The target is an RNA polymerase sigma-70 region 2 domain-containing protein from Micromonospora.

Target sequence: MPVSPVYVVPGPESANDLVKRVADRDRAAFGRLYRRLVRVVFIQVCEIVGRPSVAVAVTRAVFVEVWQLAPRCAVGQVDGLAWVAAIADRRAAERLREIDGPPRPSAPDTTSSSVAN

Starting binder, a nanobody (VHH) numbered sequentially along its chain: DVQLVESGGGLVQPGGSLRLSCAASGDISRILRMGWYRQAPGKQRELVATIYSSGFIRYADSVKGRFTISRDNAKNTVYLQMNSLRPEDTAVYYCNAWKILRSGDIDDYWGQGTLVTVSS

A model of the two together, with the target as the first chain:
Amino acid sequence: MPVSPVYVVPGPESANDLVKRVADRDRAAFGRLYRRLVRVVFIQVCEIVGRPSVAVAVTRAVFVEVWQLAPRCAVGQVDGLAWVAAIADRRAAERLREIDGPPRPSAPDTTSSSVAN
Amino acid sequence: DVQLVESGGGLVQPGGSLRLSCAASGDISRILRMGWYRQAPGKQRELVATIYSSGFIRYADSVKGRFTISRDNAKNTVYLQMNSLRPEDTAVYYCNAWKILRSGDIDDYWGQGTLVTVSS
Repeated sequence: MPVSPVYVVPGPESANDLVKRVADRDRAAFGRLYRRLVRVVFIQVCEIVGRPSVAVAVTRAVFVEVWQLAPRCAVGQVDGLAWVAAIADRRAAERLREIDGPPRPSAPDTTSSSVAN
Repeated sequence: DVQLVESGGGLVQPGGSLRLSCAASGDISRILRMGWYRQAPGKQRELVATIYSSGFIRYADSVKGRFTISRDNAKNTVYLQMNSLRPEDTAVYYCNAWKILRSGDIDDYWGQGTLVTVSS
């Protein structure tokens, strides 16, 4: 409802304030938090997992978790930007372990000439 | 802002060891990653090792098994233990940090560098 005049004065809209609103299910606040952080989350995730398609999926999962867990975040004792970044680190590391960690299942199909052309 | 201070460089014989330190100070909240790059004369700066706030660690292939990166969170200091040094490791070693700004952008911070010379 805030149809401001033609200019926006950037107030101190902290990530903490946004997380508190997300905890109250404010979808517009979630959208603003997402737009503010999606690039840095993707860059961070890409550096960890190495593949852009994997990084897109992990980045999406990060923000799903942010939406789901915001009511449990101890905002005021934890920096909201650091909180989101910690989720990104953890999910990216978990996804990388899934790719690299478990013993690879036996590959039943031979890979000789997987480049069958 | 963030200041990074390296120490521990010097002259060492092949096969020797050195330990580099990088202490971060200033507004060190929201540092996402710290690490080491190196630049040999006439070459481009290259990644050596990084450590993320999650504890995930990445090494350049040329140093795997010989170098170990670690972090002391209480001191906001990152270490590079360099073992089995080779003349090819001779370079200026730079500490680097990524910080997320309030805007949501990433900012890079660099130390002044510390020279490591490996020669007989």

Every structure and binding effect described here is computed rather than measured.

Problem: What verdict would you give L32K, in the binder's CDR1 loop, for binding the target?

Solution: Unfavourable; predicted binding goes down. Leu32 only brushes the target's Val40, Gln44, Ala85 and Asp89, yet with lysine there, the binder can no longer be placed reliably on the target. A charged group may be costly in a partly enclosed spot, where it has to shed water. The starting design remains the running best.

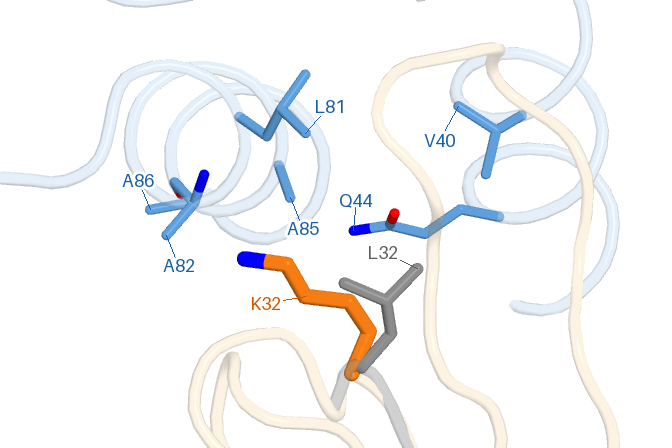
L32K laid onto the earlier design's pose, with the old side chain in gray, the new one in orange and target residues including Val40, Gln44 and Ala85 in blue. Each close-up shows one of several predicted models, with close polar atoms joined by dashes; some don't hold up in repeat predictions, and the text doesn't count them.

Problem: If we make I106M in CDR3, do we lose affinity?

Solution: No, we are predicted to gain it. Isoleucine and methionine both rest against the target's Val40, so the contacts alone don't explain the gain. Methionine is unbranched and more flexible, and may settle more easily against this helix. I106M is carried forward.

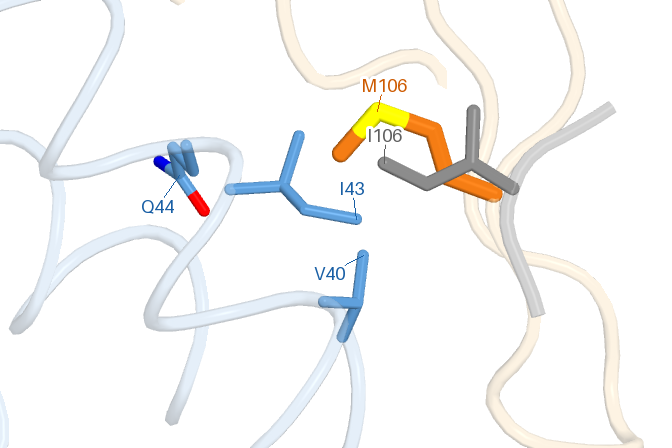
I106M beside the target's Val40, Ile43 and Gln44.

Problem: Could G104Y, also in CDR3, weaken the interaction with the target?

Solution: Unlikely; it is expected to strengthen it greatly. Gly104, with no side chain, hardly reaches the target. Tyrosine lies against the target's Arg36, Leu37 and Leu81 and hydrogen bonds to the backbone of Ala15, so it probably covers a surface that glycine leaves bare.

Elsewhere, binder Arg33 gains packing against target Glu47, binder Ser53 adds a backbone hydrogen bond to target Asp89, and binder Leu32 loses touch with target Ala85. G104Y joins the running best.

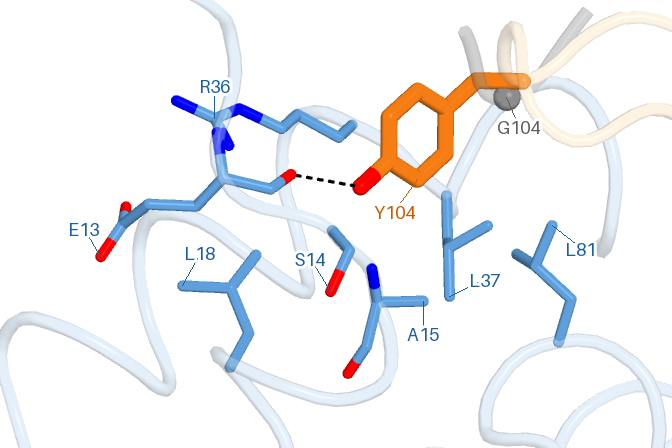
G104Y among the target's Ala15, Arg36, Leu37 and Leu81.

Problem: Does Y52F, in CDR2, give this binder better affinity for the target than the running best has?

Solution: No, predicted affinity is poorer. Tyr52 hydrogen bonds to the target's Glu47 and leans on Ile48 and Asp89. Phenylalanine touches Glu47 and Ile48 but has no hydroxyl to make that bond, and binder Arg33 stops packing against Glu47. A wholly nonpolar ring seems a poor match for a site between two acidic residues. Tyrosine stays.

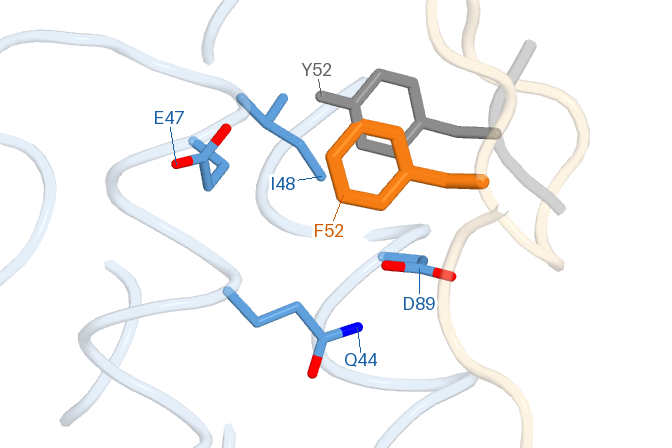
Y52F with the target's Gln44, Glu47, Ile48 and Asp89.

Problem: What is your verdict on S53M, at the next position in CDR2?

Solution: Favourable; computed binding goes up. Ser53 hydrogen bonds to the target's Asp89 through both side chain and backbone. Methionine gives up those bonds and lies across the target's Ala85, Ala86 and Asp89. Alanines leave a low, nonpolar patch on a helix, and covering it appears to be worth more than the polar contacts. S53M is kept.

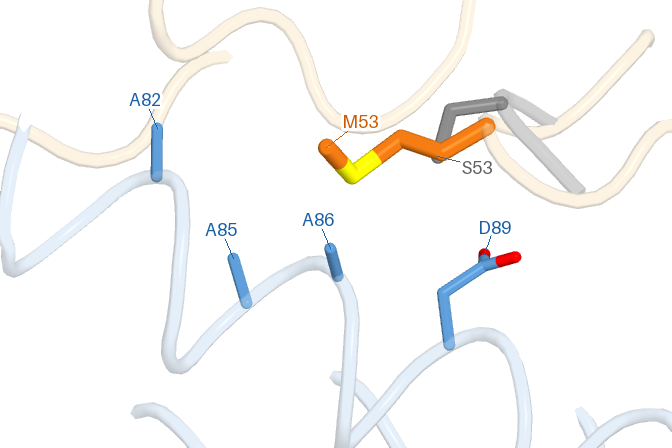
S53M next to the target's Ala82, Ala85, Ala86 and Asp89.

Problem: If we make Y52E, do we lose affinity?

Solution: No, modelled affinity is about the same. Glutamate keeps contact with the target's Ile48, but drops the hydrogen bond to Glu47 and brings a negative charge close to Asp89. The binder's Arg33 and Ser54 also lose some packing. These changes look costly, and the contacts don't explain why they are tolerated. With no gain, the substitution is left out.

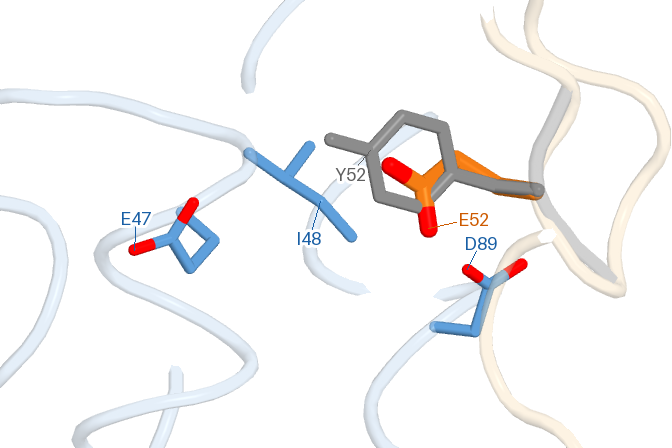
Y52E near the target's Glu47, Ile48 and Asp89.

Problem: Could L32E, in CDR1, weaken the interaction with the target?

Solution: Yes, it is predicted to weaken it severely. Leu32 makes only glancing contact with the target's Gln44, Ala85 and Asp89, but the glutamate variant has no dependable binding arrangement. Repulsion from Asp89 could contribute, though lysine also does badly here, so the likelier cause is trading a hydrophobic side chain for a charge of either sign. Leucine stays.

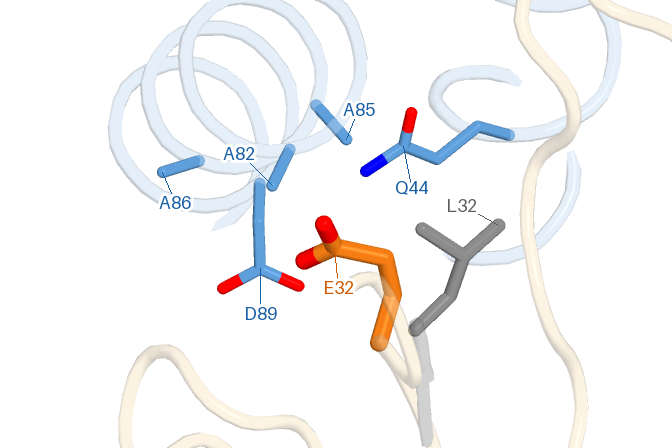
L32E laid onto the earlier design's pose, near the target's Gln44, Ala85 and Asp89.

Problem: Does Y52K give better affinity than the running best has?

Solution: No, predicted affinity is far poorer. Locally, lysine looks attractive: it replaces tyrosine's hydrogen bond to target Glu47 with a salt bridge, hydrogen bonds to Gln44 and touches Ile48 and Asp89.

Its neighbours on the binder fare less well. Arg33 loses packing against target Glu47, Ser54 loses its backbone hydrogen bond to target Asp89, and Arg58 releases the backbone of target Ile48. The disturbance probably outweighs the new salt bridge, and the variant is dropped.

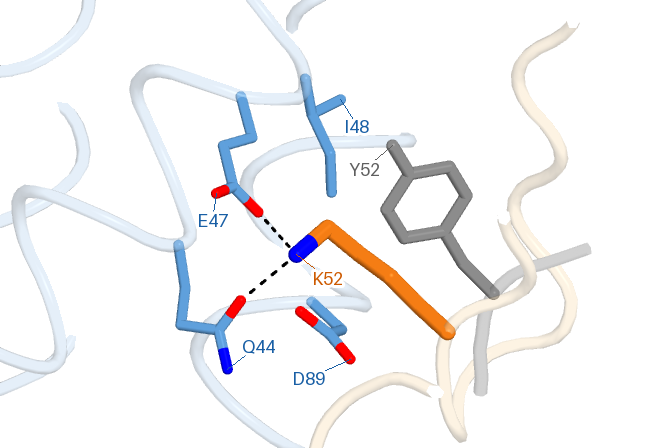
Y52K among the target's Gln44, Glu47, Ile48 and Asp89.

Problem: What verdict would you give Y104H, in CDR3?

Solution: Neutral; predicted binding is essentially flat. Histidine loses tyrosine's hydrogen bonds to the target backbone at Glu13 and Ala15, but still sits against Arg36, Leu37 and Leu81, and its own backbone bonds to target Arg39. This suggests that a ring on that patch matters more than any particular hydrogen bond. The running best keeps Tyr104.

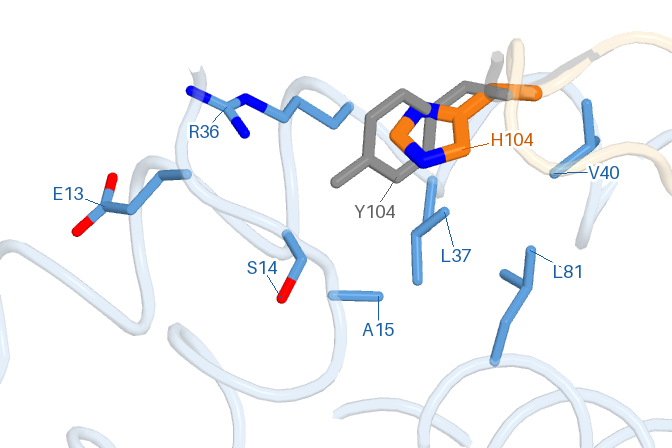
Y104H with the target's Glu13, Ala15, Arg36, Leu37 and Leu81.

Problem: If we make Y52N, does affinity fall?

Solution: No, computed affinity rises. Asparagine gives up tyrosine's contacts with the target's Glu47 and Ile48 and hydrogen bonds to Asp89 instead. Binder Arg33 loses its packing against Glu47, as it does with phenylalanine, glutamate and lysine, so that loss cannot be what separates them. A small, neutral hydrogen bond donor seems to suit this acidic site. Y52N enters the running best.

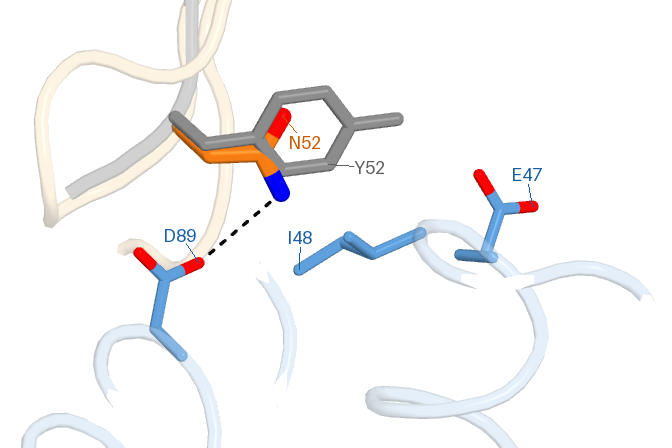
Y52N beside the target's Glu47, Ile48 and Asp89.

Problem: Could Y104G, which restores the starting residue, weaken the interaction?

Solution: Yes, the predicted loss is large. The hydrogen bond to the backbone of target Ala15 disappears, along with close packing against Ala15, Arg36, Leu37 and Leu81. Binder Met106 also slips away from target Gln44, and a new backbone bond from binder Arg102 to target Arg36 apparently cannot compensate. Tyr104 is retained.

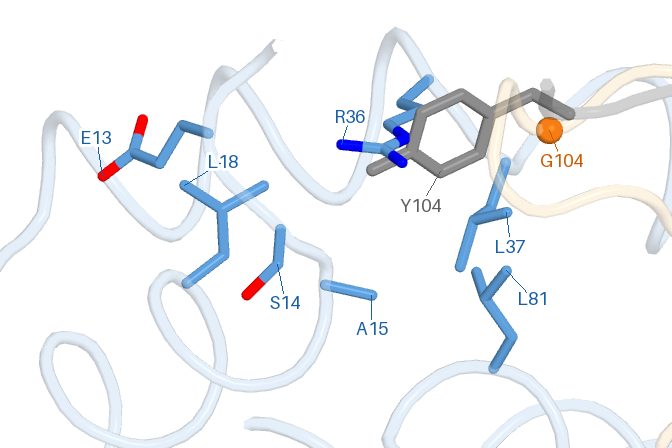
Y104G among the target's Ala15, Arg36, Leu37 and Leu81.

Problem: Does L32R give this binder better affinity than the running best has?

Solution: No, modelled affinity is much poorer. Leu32 now rests against the target's Gln44, whereas the arginine variant finds no convincing position on the target. Lysine, glutamate and arginine all point the same way: this spot seems intolerant of charge, perhaps because leucine also helps hold CDR1 in shape. The running best is unchanged.

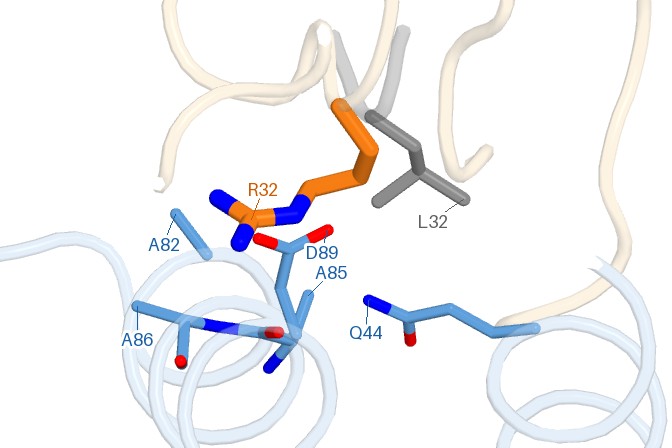
L32R laid onto the earlier design's pose, near the target's Gln44, Ala85 and Asp89.

Problem: How would you judge R58H, in CDR2, for binding the target?

Solution: Unfavourable; predicted binding goes down sharply. Arg58 hydrogen bonds to the target backbone at Glu47 and Ile48. Histidine, probably too short to bridge the gap, makes no lasting contact. The binder's Ser54, Phe56 and Met106 lose packing too, although its Ile100 picks up target Leu81. Arginine stays.

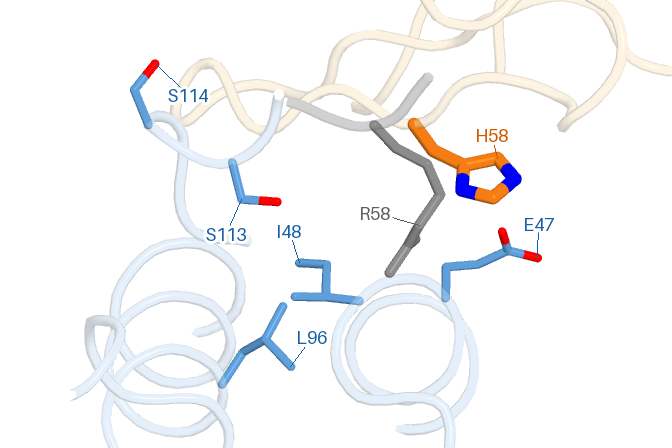
R58H with the target's Glu47, Ile48, Leu96 and Ser114.

Problem: If we make R30K in CDR1, do we lose affinity?

Solution: Yes, computed affinity falls steeply. Arg30 forms a salt bridge with the target's Asp79 and lies against Leu81 and Ala82. Lysine keeps the positive charge, yet the complex can no longer be modelled with confidence. Charge alone seems insufficient, and arginine's broad, flat guanidinium group may supply a geometry that lysine cannot. Arg30 is retained.

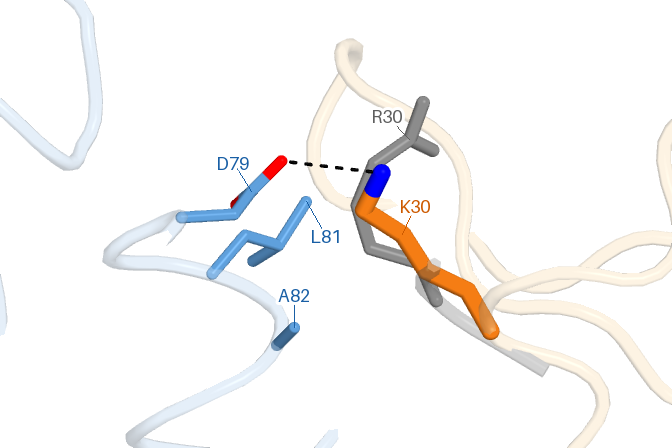
R30K beside the target's Asp79, Leu81 and Ala82.

Problem: Could Y104R weaken the interaction with the target?

Solution: Yes, it is expected to weaken it greatly. Arginine still touches the target's Arg36 and Leu37, but loses tyrosine's hold on Ala15 and Leu81 and puts a positive charge next to Arg36. The binder shifts on the target, and its Ile100 meets Leu81. Repulsion and lost ring packing probably both count, and the variant is set aside.

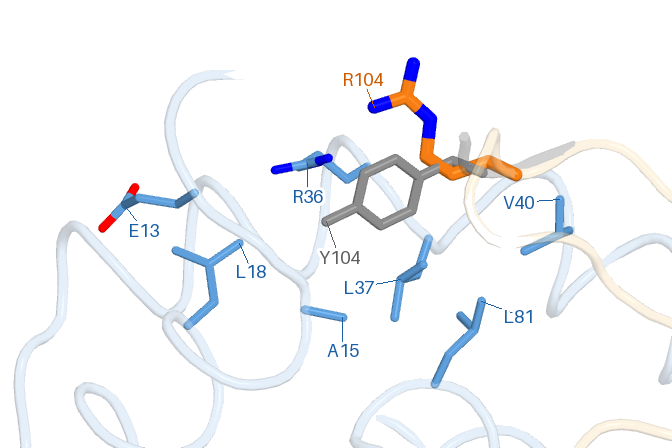
Y104R among the target's Ala15, Arg36, Leu37 and Leu81.

Problem: Does R33Y, in CDR1, improve on the affinity of the running best?

Solution: No, predicted affinity is far poorer. Arg33 makes a salt bridge with the target's Glu47, which neutral tyrosine cannot reproduce. The variant's placement is too uncertain to read contacts from, but the result suggests that this charge pair helps anchor the binder. Arg33 stays.

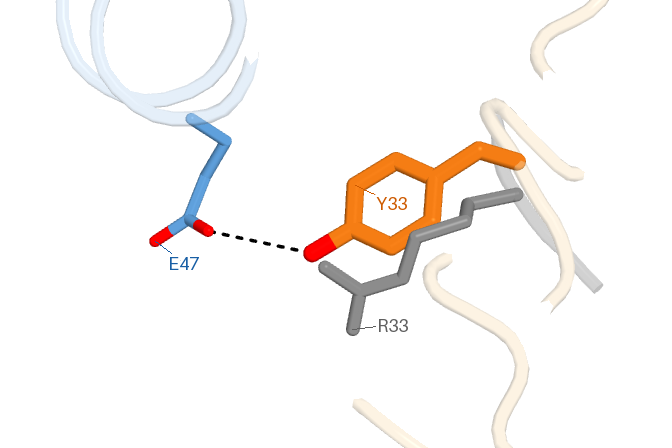
R33Y next to the target's Glu47.

Problem: What verdict would you give M106Y, in CDR3?

Solution: Unfavourable; modelled binding goes down. Met106 lies along the target's Val40, Ile43 and Gln44. Tyrosine keeps the first two and adds a hydrogen bond to the Val40 backbone, but loses Gln44. Nearby, binder Tyr104 loses packing against target Ala15, while binder Ile100 gains target Leu81. As with isoleucine, a stiffer side chain may follow this surface less well. Methionine is kept.

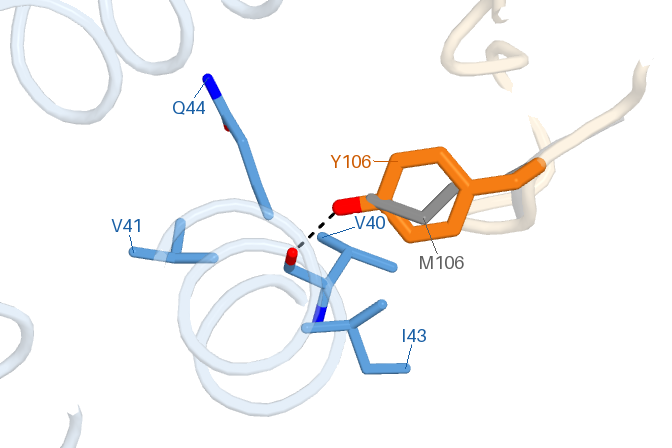
M106Y with the target's Val40, Val41, Ile43 and Gln44.

Problem: If we make Y104K, do we lose affinity?

Solution: Yes, predicted affinity falls a long way. Where tyrosine spans the target's Ala15, Arg36, Leu37 and Leu81, lysine merely grazes Arg36. Binder Ile100 again reaches Leu81 without making up the difference. Like arginine, a flexible, positive side chain seems ill suited to a largely nonpolar patch bordered by Arg36. Tyr104 stays.

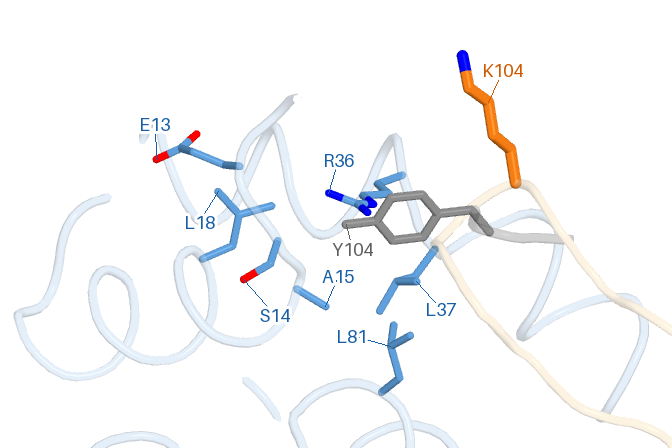
Y104K near the target's Ala15, Arg36, Leu37 and Leu81.

Problem: Could M53S, a return to the starting residue in CDR2, weaken the interaction?

Solution: Yes, it is predicted to weaken it severely. Met53 covers the target's Ala85, Ala86 and Asp89, and with serine no trustworthy bound arrangement emerges. The loss is larger than the earlier gain from S53M, perhaps because the loop relies more on methionine now that binder position 52 has no ring. Met53 is retained.

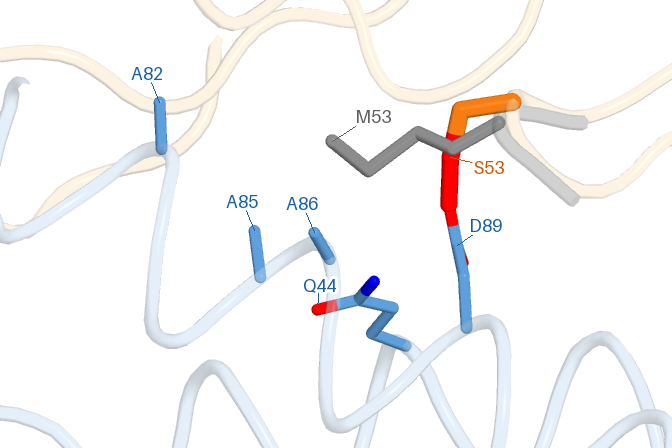
M53S beside the target's Ala82, Ala85, Ala86 and Asp89.

The best design overall carries Y52N, S53M, G104Y and I106M. It is predicted to bind far better than the starting nanobody, and its interface is modelled with confidence.

Final sequence: DVQLVESGGGLVQPGGSLRLSCAASGDISRILRMGWYRQAPGKQRELVATINMSGFIRYADSVKGRFTISRDNAKNTVYLQMNSLRPEDTAVYYCNAWKILRSYDMDDYWGQGTLVTVSS

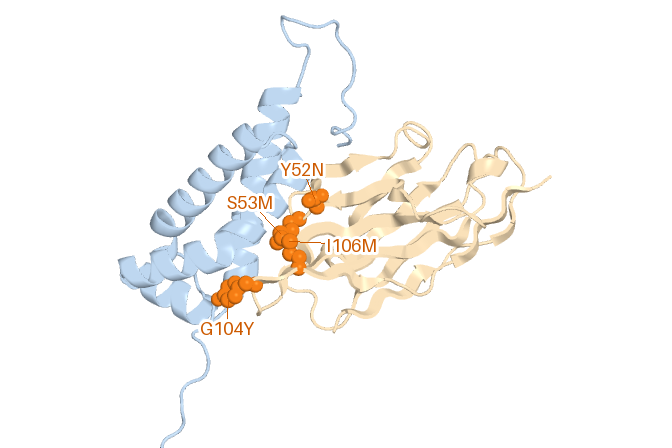
The whole final complex, with the target in pale blue, the binder in pale orange and the side chains that differ from the start as orange spheres.

So what does this target want from a binder? The predictions favour well-fitted side chains on its nonpolar patches. Binder position 104 does best with a ring, tyrosine or histidine, against the target's Arg36, Leu37 and Leu81. Methionine suits both position 53, over the target's Ala85 and Ala86, and position 106, along its Val40, Ile43 and Gln44. The binder's Phe56, Trp98 and Ile100 add further packing, though no substitution tests them.

Around the target's acidic residues, the predictions favour specific polar partners: binder Arg30 for Asp79, binder Arg33 for Glu47, and binder Arg58 for the backbone of Glu47 and Ile48. At position 52, small, neutral asparagine does best, joining binder Ser54 in hydrogen bonding to target Asp89.

The predictions argue against a charge in place of the binder's Leu32, glycine, lysine or arginine at 104, lysine or phenylalanine at 52, serine at 53 and tyrosine at 106. They also favour leaving the arginines at 30, 33 and 58 alone, since even a substitution as conservative as R30K carries a large computed cost.